The binder covers a patch where the target's helices meet its loops, a surface of tyrosines, small nonpolar side chains and negatively charged glutamates. The target is a type VI secretion protein from Pseudomonadaceae, and the binder is a 92-residue minibinder that faces it with its third and fourth helices. Every complex here is a computed model, and every outcome is a prediction rather than a measurement.

Target sequence: MVTVSACSSQREAPPAPPADDAQVLAEHTFDEGLRAYEAGNYYLAEQTFLSPAIWRADAQVQLKALKYLAFSYCVTERPIQCRFAFDRALQIDPTFHPGTAEASHPLWGPVFVQAARR

Starting binder sequence: SEVLALIKKLKALIEEQMKNGIDQDKLAEEIKLLDIIMEKSPDLRGSASRLKALVEWAFNNPDLEEDIQRRTLSIMARMASRIEQKAKALED

Each trial alters the reference, meaning the best design so far, and is compared with it. Residues belong to the binder unless they are called the target's.

In your view, does S74D push the binder's affinity up or down? Down, and far down, in the prediction. S74, on helix 4, hydrogen-bonds to the backbone of target E38, whereas the aspartate variant cannot be placed reliably on the target. A negative charge so near that glutamate is probably repelled. The starting design remains the reference.

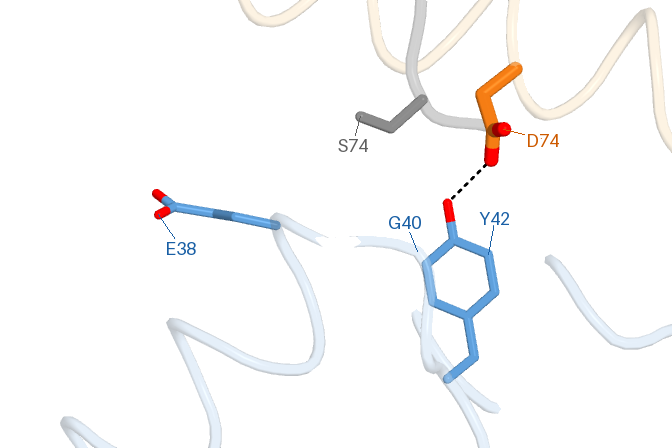
S74D is shown with the old side chain in gray, the new one in orange, and target E38, G40 and Y42 in blue. Throughout, dashed lines are the polar contacts of just the one model drawn; the text goes by what most predictions agree on, which may be fewer bonds.

What consequence does S74K have for binding? Predicted binding becomes stronger. The lysine gives up serine's hydrogen bond to target E38 and rests against target A39. Its long stem offers nonpolar surface, and its positive tip plausibly suits the acidic surroundings that disfavor aspartate, although no salt bridge appears. S74K is carried forward.

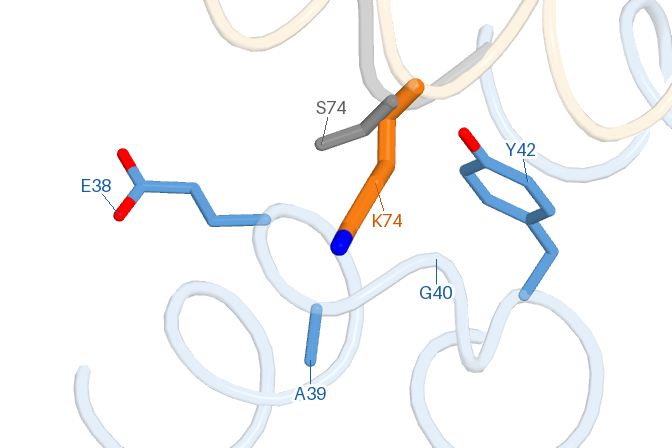
S74K appears beside target E38, A39, G40 and Y42.

Assume S47K is introduced. Is binding predicted to drop? No, it stays about level. S47, on helix 3, has no lasting contact with the target, while lysine reaches far enough to form a salt bridge with target E77. Such a pairing may gain little more than it costs to pull the charges away from water. The reference is unchanged.

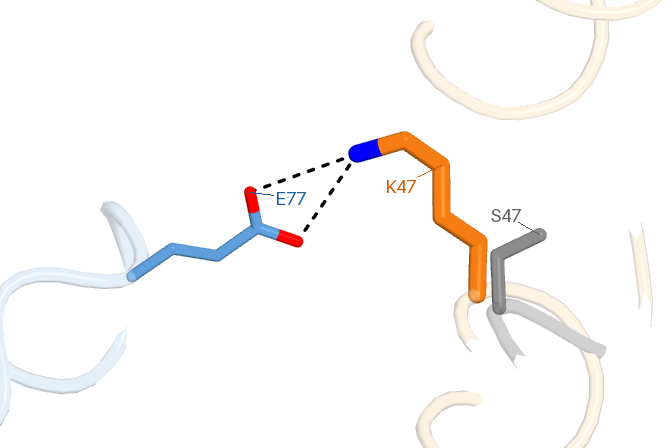
S47K is drawn with target E77.

Does I75V compromise binding relative to the reference? Yes, the predicted loss is large. I75, on helix 4, nestles against target V75 and W108. Valine, a carbon shorter, still meets the target's valine but no longer its tryptophan, and I68 also parts from target E102. The full reach of isoleucine seems necessary to fill this nonpolar space, and I75 stays.

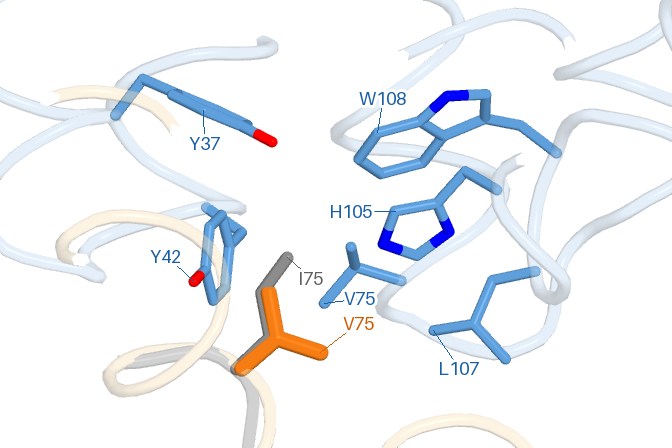
I75V is shown among target Y37, Y42, V75, H105, L107 and W108.

Should I75L be considered a gain-of-binding variant? No, it is predicted to lose binding, though less than I75V. Leucine touches target Y42 and V75 but misses target W108. Elsewhere, L54 leaves target P106, W57 no longer lies against target S104, and R78 loses a hydrogen bond to the backbone of target V75. Leucine and isoleucine are the same size, so the position of the branch appears to matter. The substitution is set aside.

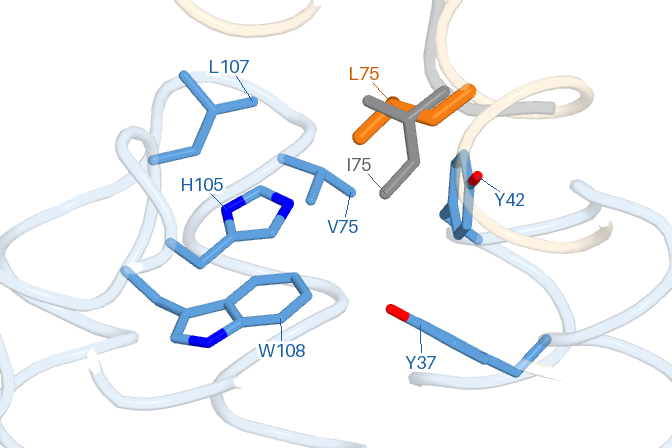
I75L is shown with target residues including Y42, V75 and W108.

Which way would you expect S47K+L54V to move affinity? Up, according to the prediction. K47 again pairs with target E77. Farther along helix 3, V54 keeps leucine's contact with target H105 and trades target P106 for target L107, while R78 loses its hydrogen bond to the backbone of target V75. Since S47K alone is neutral, the gain probably comes from valine's fit against this loop, by itself or with the lysine's help. Both substitutions enter the reference.

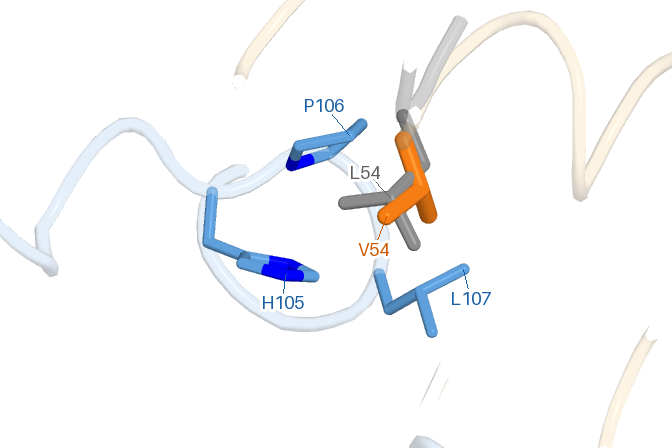
L54V is drawn against target H105, P106 and L107.

What does W57I do to binding? Modelled binding becomes much weaker. W57, on helix 3, spreads its ring over target S104, H105 and P106 and hydrogen-bonds to that serine. With isoleucine, no convincing complex emerges. The likely reason is that it supplies neither a broad, flat face nor a side-chain hydrogen-bond donor. W57 is retained.

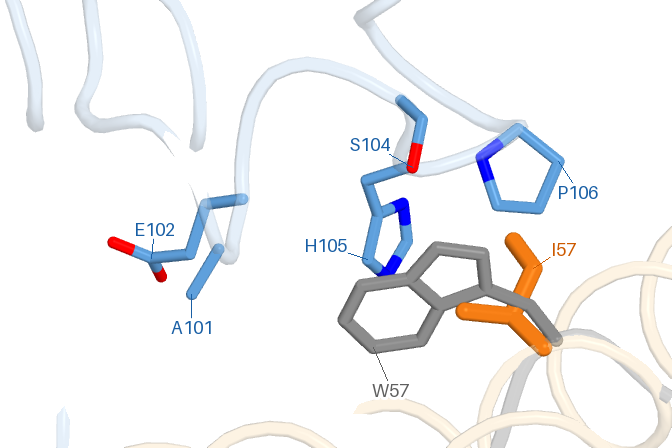
W57I is overlaid on the reference pose near target S104, H105 and P106.

Suppose L64F is made. Is binding predicted to fall? No, it holds about steady. L64 lies in a binder loop and only grazes target A101, whereas phenylalanine settles against it. R78 regains its hydrogen bond to the backbone of target V75, but V54, I68 and R71 lose their packing against target H105, E102 and Y37, respectively. The gains and losses may cancel, and the reference keeps L64.

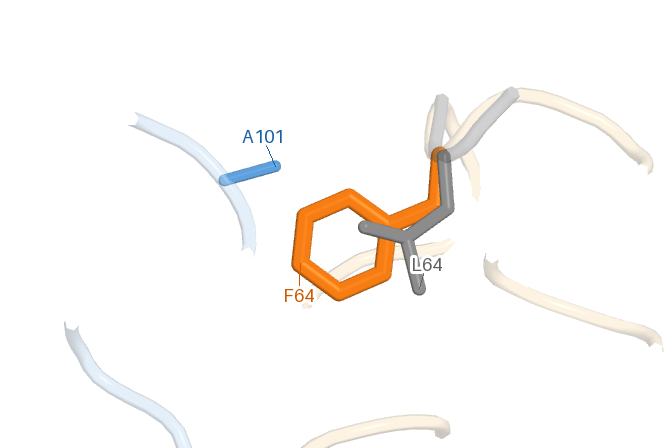
L64F appears next to target A101.

Does R71W+R78S compromise binding? Yes, severely, in the model. On helix 4, R71 lies along target Y37, E38 and Y68, with a salt bridge to the glutamate and a hydrogen bond to target Y68, while R78 leans on target Y42 and T76. The variant has no dependable binding position. Tryptophan cannot reproduce the charge pairing and serine lacks arginine's reach, but this trial cannot divide the blame. Neither is kept.

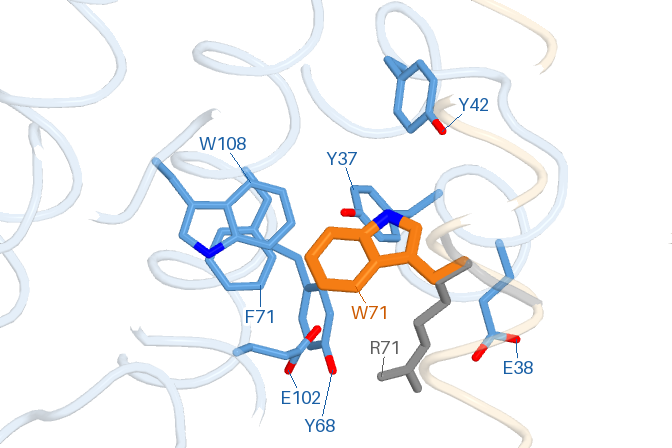
R71W is overlaid on the reference pose among target residues including Y37, E38 and Y68.

Does W57V+R71S count as a gain-of-binding variant? No, it suffers a large predicted loss. Small side chains replace both the ring that covers target S104, H105 and P106 and the arginine that pairs with target E38, and the binder's placement becomes uncertain. Given the result for W57I, losing the tryptophan could be enough, so the cost of R71S itself remains unknown. The reference stands.

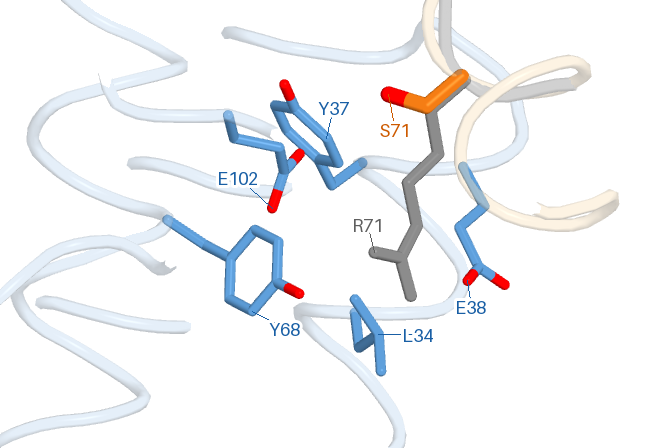
R71S is superimposed on the reference pose beside target L34, Y37, E38, Y68 and E102.

Would you say I36Q pushes affinity up or down? Neither, it seems from the prediction. This position is on helix 2, and neither isoleucine nor the more polar glutamine makes sustained contact with the target, which probably explains the indifference. I36 stays.

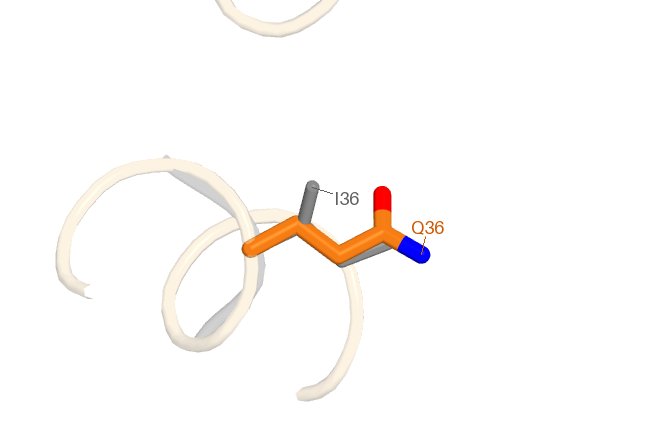
I36Q is shown with no target residue close enough to draw.

How does I68E affect binding? Computed binding is essentially unchanged. I68, on helix 4, touches target E102, and glutamate does too, despite bringing like charges together. W57 gains packing and a backbone hydrogen bond with target A101 while ceasing to rest on target S104, and V54 leaves target H105. The new contacts may offset the repulsion, or water may screen it. The substitution is not adopted.

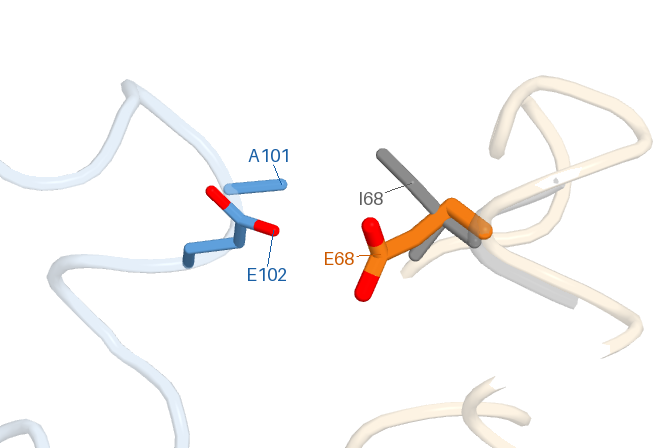
I68E is drawn with target A101 and E102.

If W57L is introduced, is binding predicted to drop? Yes, steeply. Without tryptophan's hydrogen bond to target S104 and its cover over target H105 and P106, the model finds no trustworthy arrangement. Leucine fares like isoleucine, suggesting that nonpolar character alone is not enough here. W57 remains.

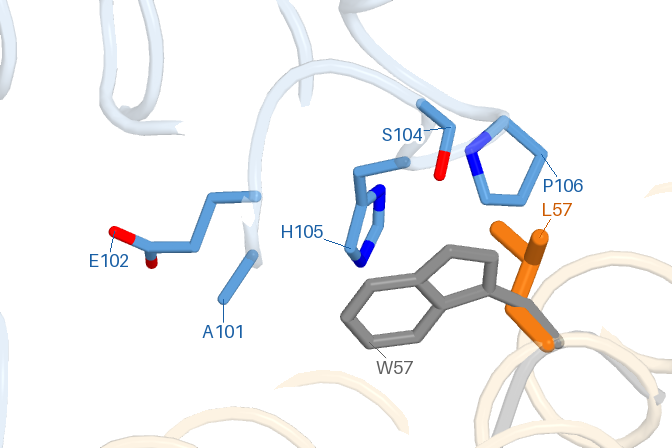
W57L is laid over the reference pose near target S104, H105 and P106.

Relative to the reference, does I75F impair binding? Yes, by a wide predicted margin. I75 contacts target V75 and W108 and makes a backbone hydrogen bond with target Y42. Phenylalanine instead presses on target Y42, V75 and L107, and the binder shifts. V54, W57 and R78 lose their packing against target H105, S104 and T76, respectively. The ring seems too bulky for this space and, like valine and leucine, misses target W108. I75 is kept.

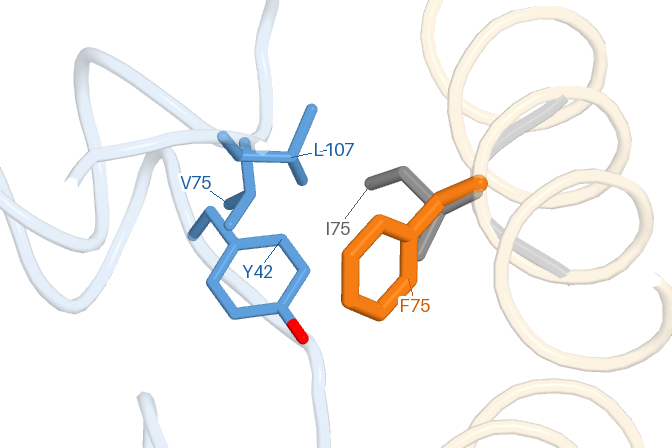
I75F is shown by target Y42, V75 and L107, with the old binder laid onto the new pose.

Should A53D be classed as a gain in binding? No, it is predicted to be neutral. A53, on helix 3, sits against target P106, and aspartate preserves that contact. Its charge can perhaps point toward water while the base of the side chain meets the proline. The reference keeps alanine.

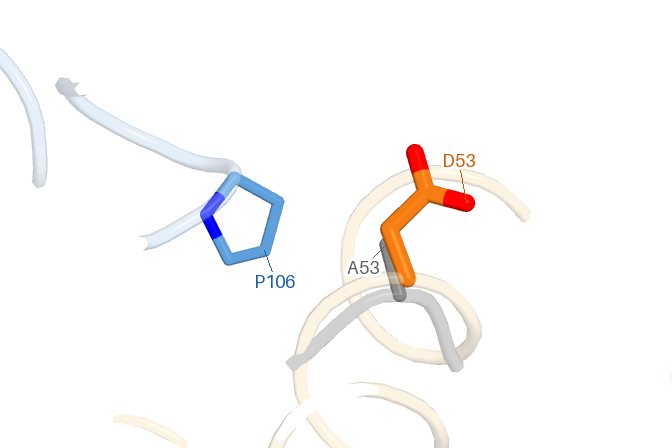
A53D appears beside target P106.

Do you expect R50K to raise or lower affinity? Neither, as far as the prediction shows. R50, on helix 3, lies against target E77, forms a salt bridge with it and hydrogen-bonds to the backbone of target C74. Lysine holds none of these contacts. However, R82 now pairs with target E77 and V54 meets target P106, which may make up the difference. R50 stays.

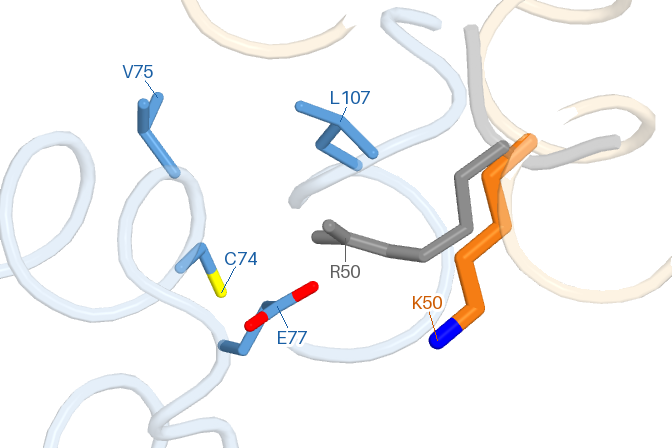
R50K is drawn with target C74, V75, E77 and L107.

What consequence does R50D+W57N have? Predicted binding becomes far weaker. Aspartate puts a negative charge where arginine paired with target E77, and asparagine is much smaller than the ring that covered target S104, H105 and P106. No well-defined complex results. Repulsion may contribute, but every other replacement of W57 also fares badly, so R50D cannot be judged separately. Both substitutions are discarded.

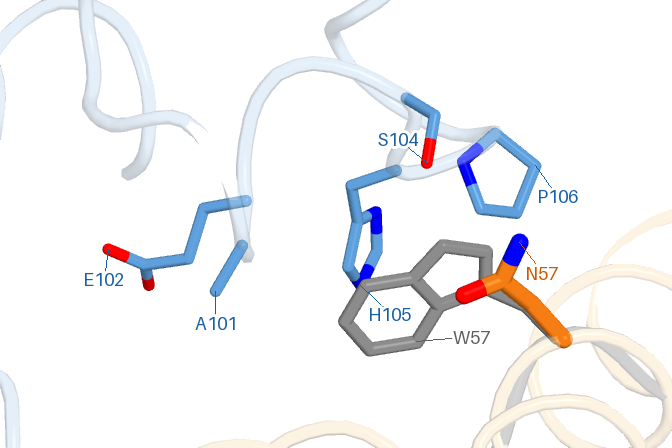
W57N is superimposed on the reference pose beside target S104, H105 and P106.

Assume K47M is made. Is binding predicted to decline? No, it remains about level. Methionine gives up the salt bridge to target E77 and finds no stable partner. R78 and R82 both pair with that glutamate instead, and R78 hydrogen-bonds to the backbone of target V75. Nearby positive side chains seem able to stand in for one another. The reference retains K47.

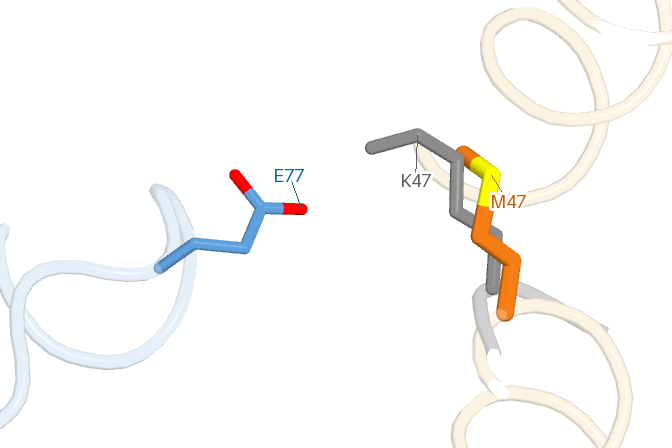
K47M is shown with target E77.

Does R78F compromise binding relative to the reference? No, it is a predicted improvement. Phenylalanine keeps arginine's contacts with target Y42 and T76 and adds target Y43 and V75. I75 also settles against target Y42, although V54 loses touch with target H105. An aromatic ring probably matches this tyrosine-lined patch better than a flexible, charged chain does. R78F is carried forward.

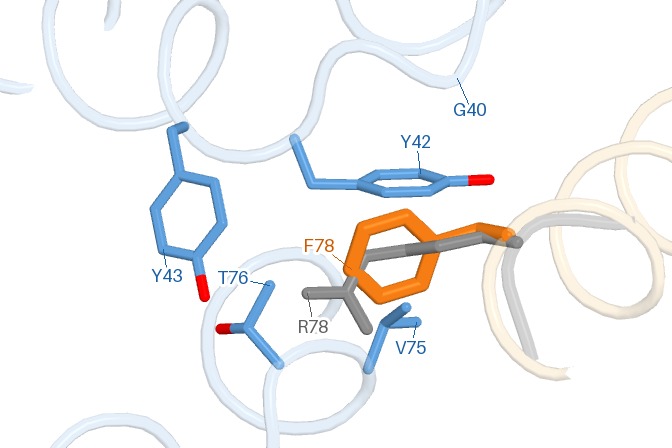
R78F is drawn among target G40, Y42, Y43, V75 and T76.

The best design overall carries S47K+L54V+S74K+R78F. Its predicted binding is far better than that of the starting design, and its interface is modelled with confidence.

Final binder sequence: SEVLALIKKLKALIEEQMKNGIDQDKLAEEIKLLDIIMEKSPDLRGKASRLKAVVEWAFNNPDLEEDIQRRTLKIMAFMASRIEQKAKALED

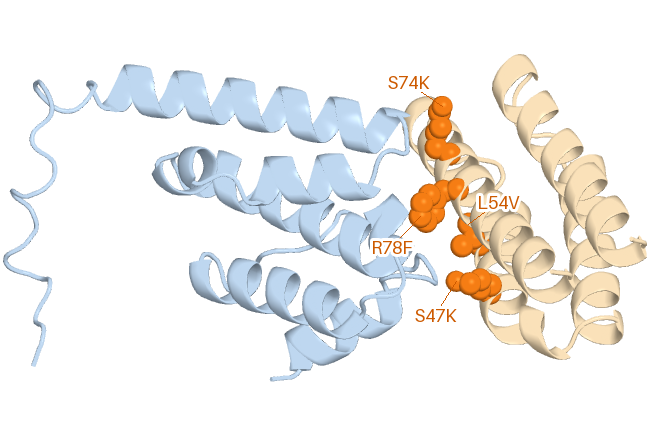
The whole final complex is shown with the target in pale blue, the binder in pale orange, and the side chains that differ from the start as orange spheres.

For this target, the predictions favor closely fitted nonpolar and aromatic side chains. The clearest preferences are tryptophan at binder position 57, covering the target loop from S104 to P106, and isoleucine at 75, reaching target V75 and W108. Phenylalanine suits position 78 against target Y42 and Y43, and valine appears to suit 54 beside target L107.

Near target E38, the predictions favor positive charge. Lysine is the best side chain tried at 74, and the salt bridge, hydrogen bond and packing of R71 argue for keeping it, though it is never varied alone. Around target E77, either K47 or R50 can give up its salt bridge at little predicted cost when other positive residues take over. Positions 36, 53, 64 and 68 tolerate the substitutions tried without benefiting.

The changes to avoid, on these predictions, are a smaller side chain at 57, a shorter, differently branched or bulkier one at 75, aspartate at 74, and R71W+R78S together.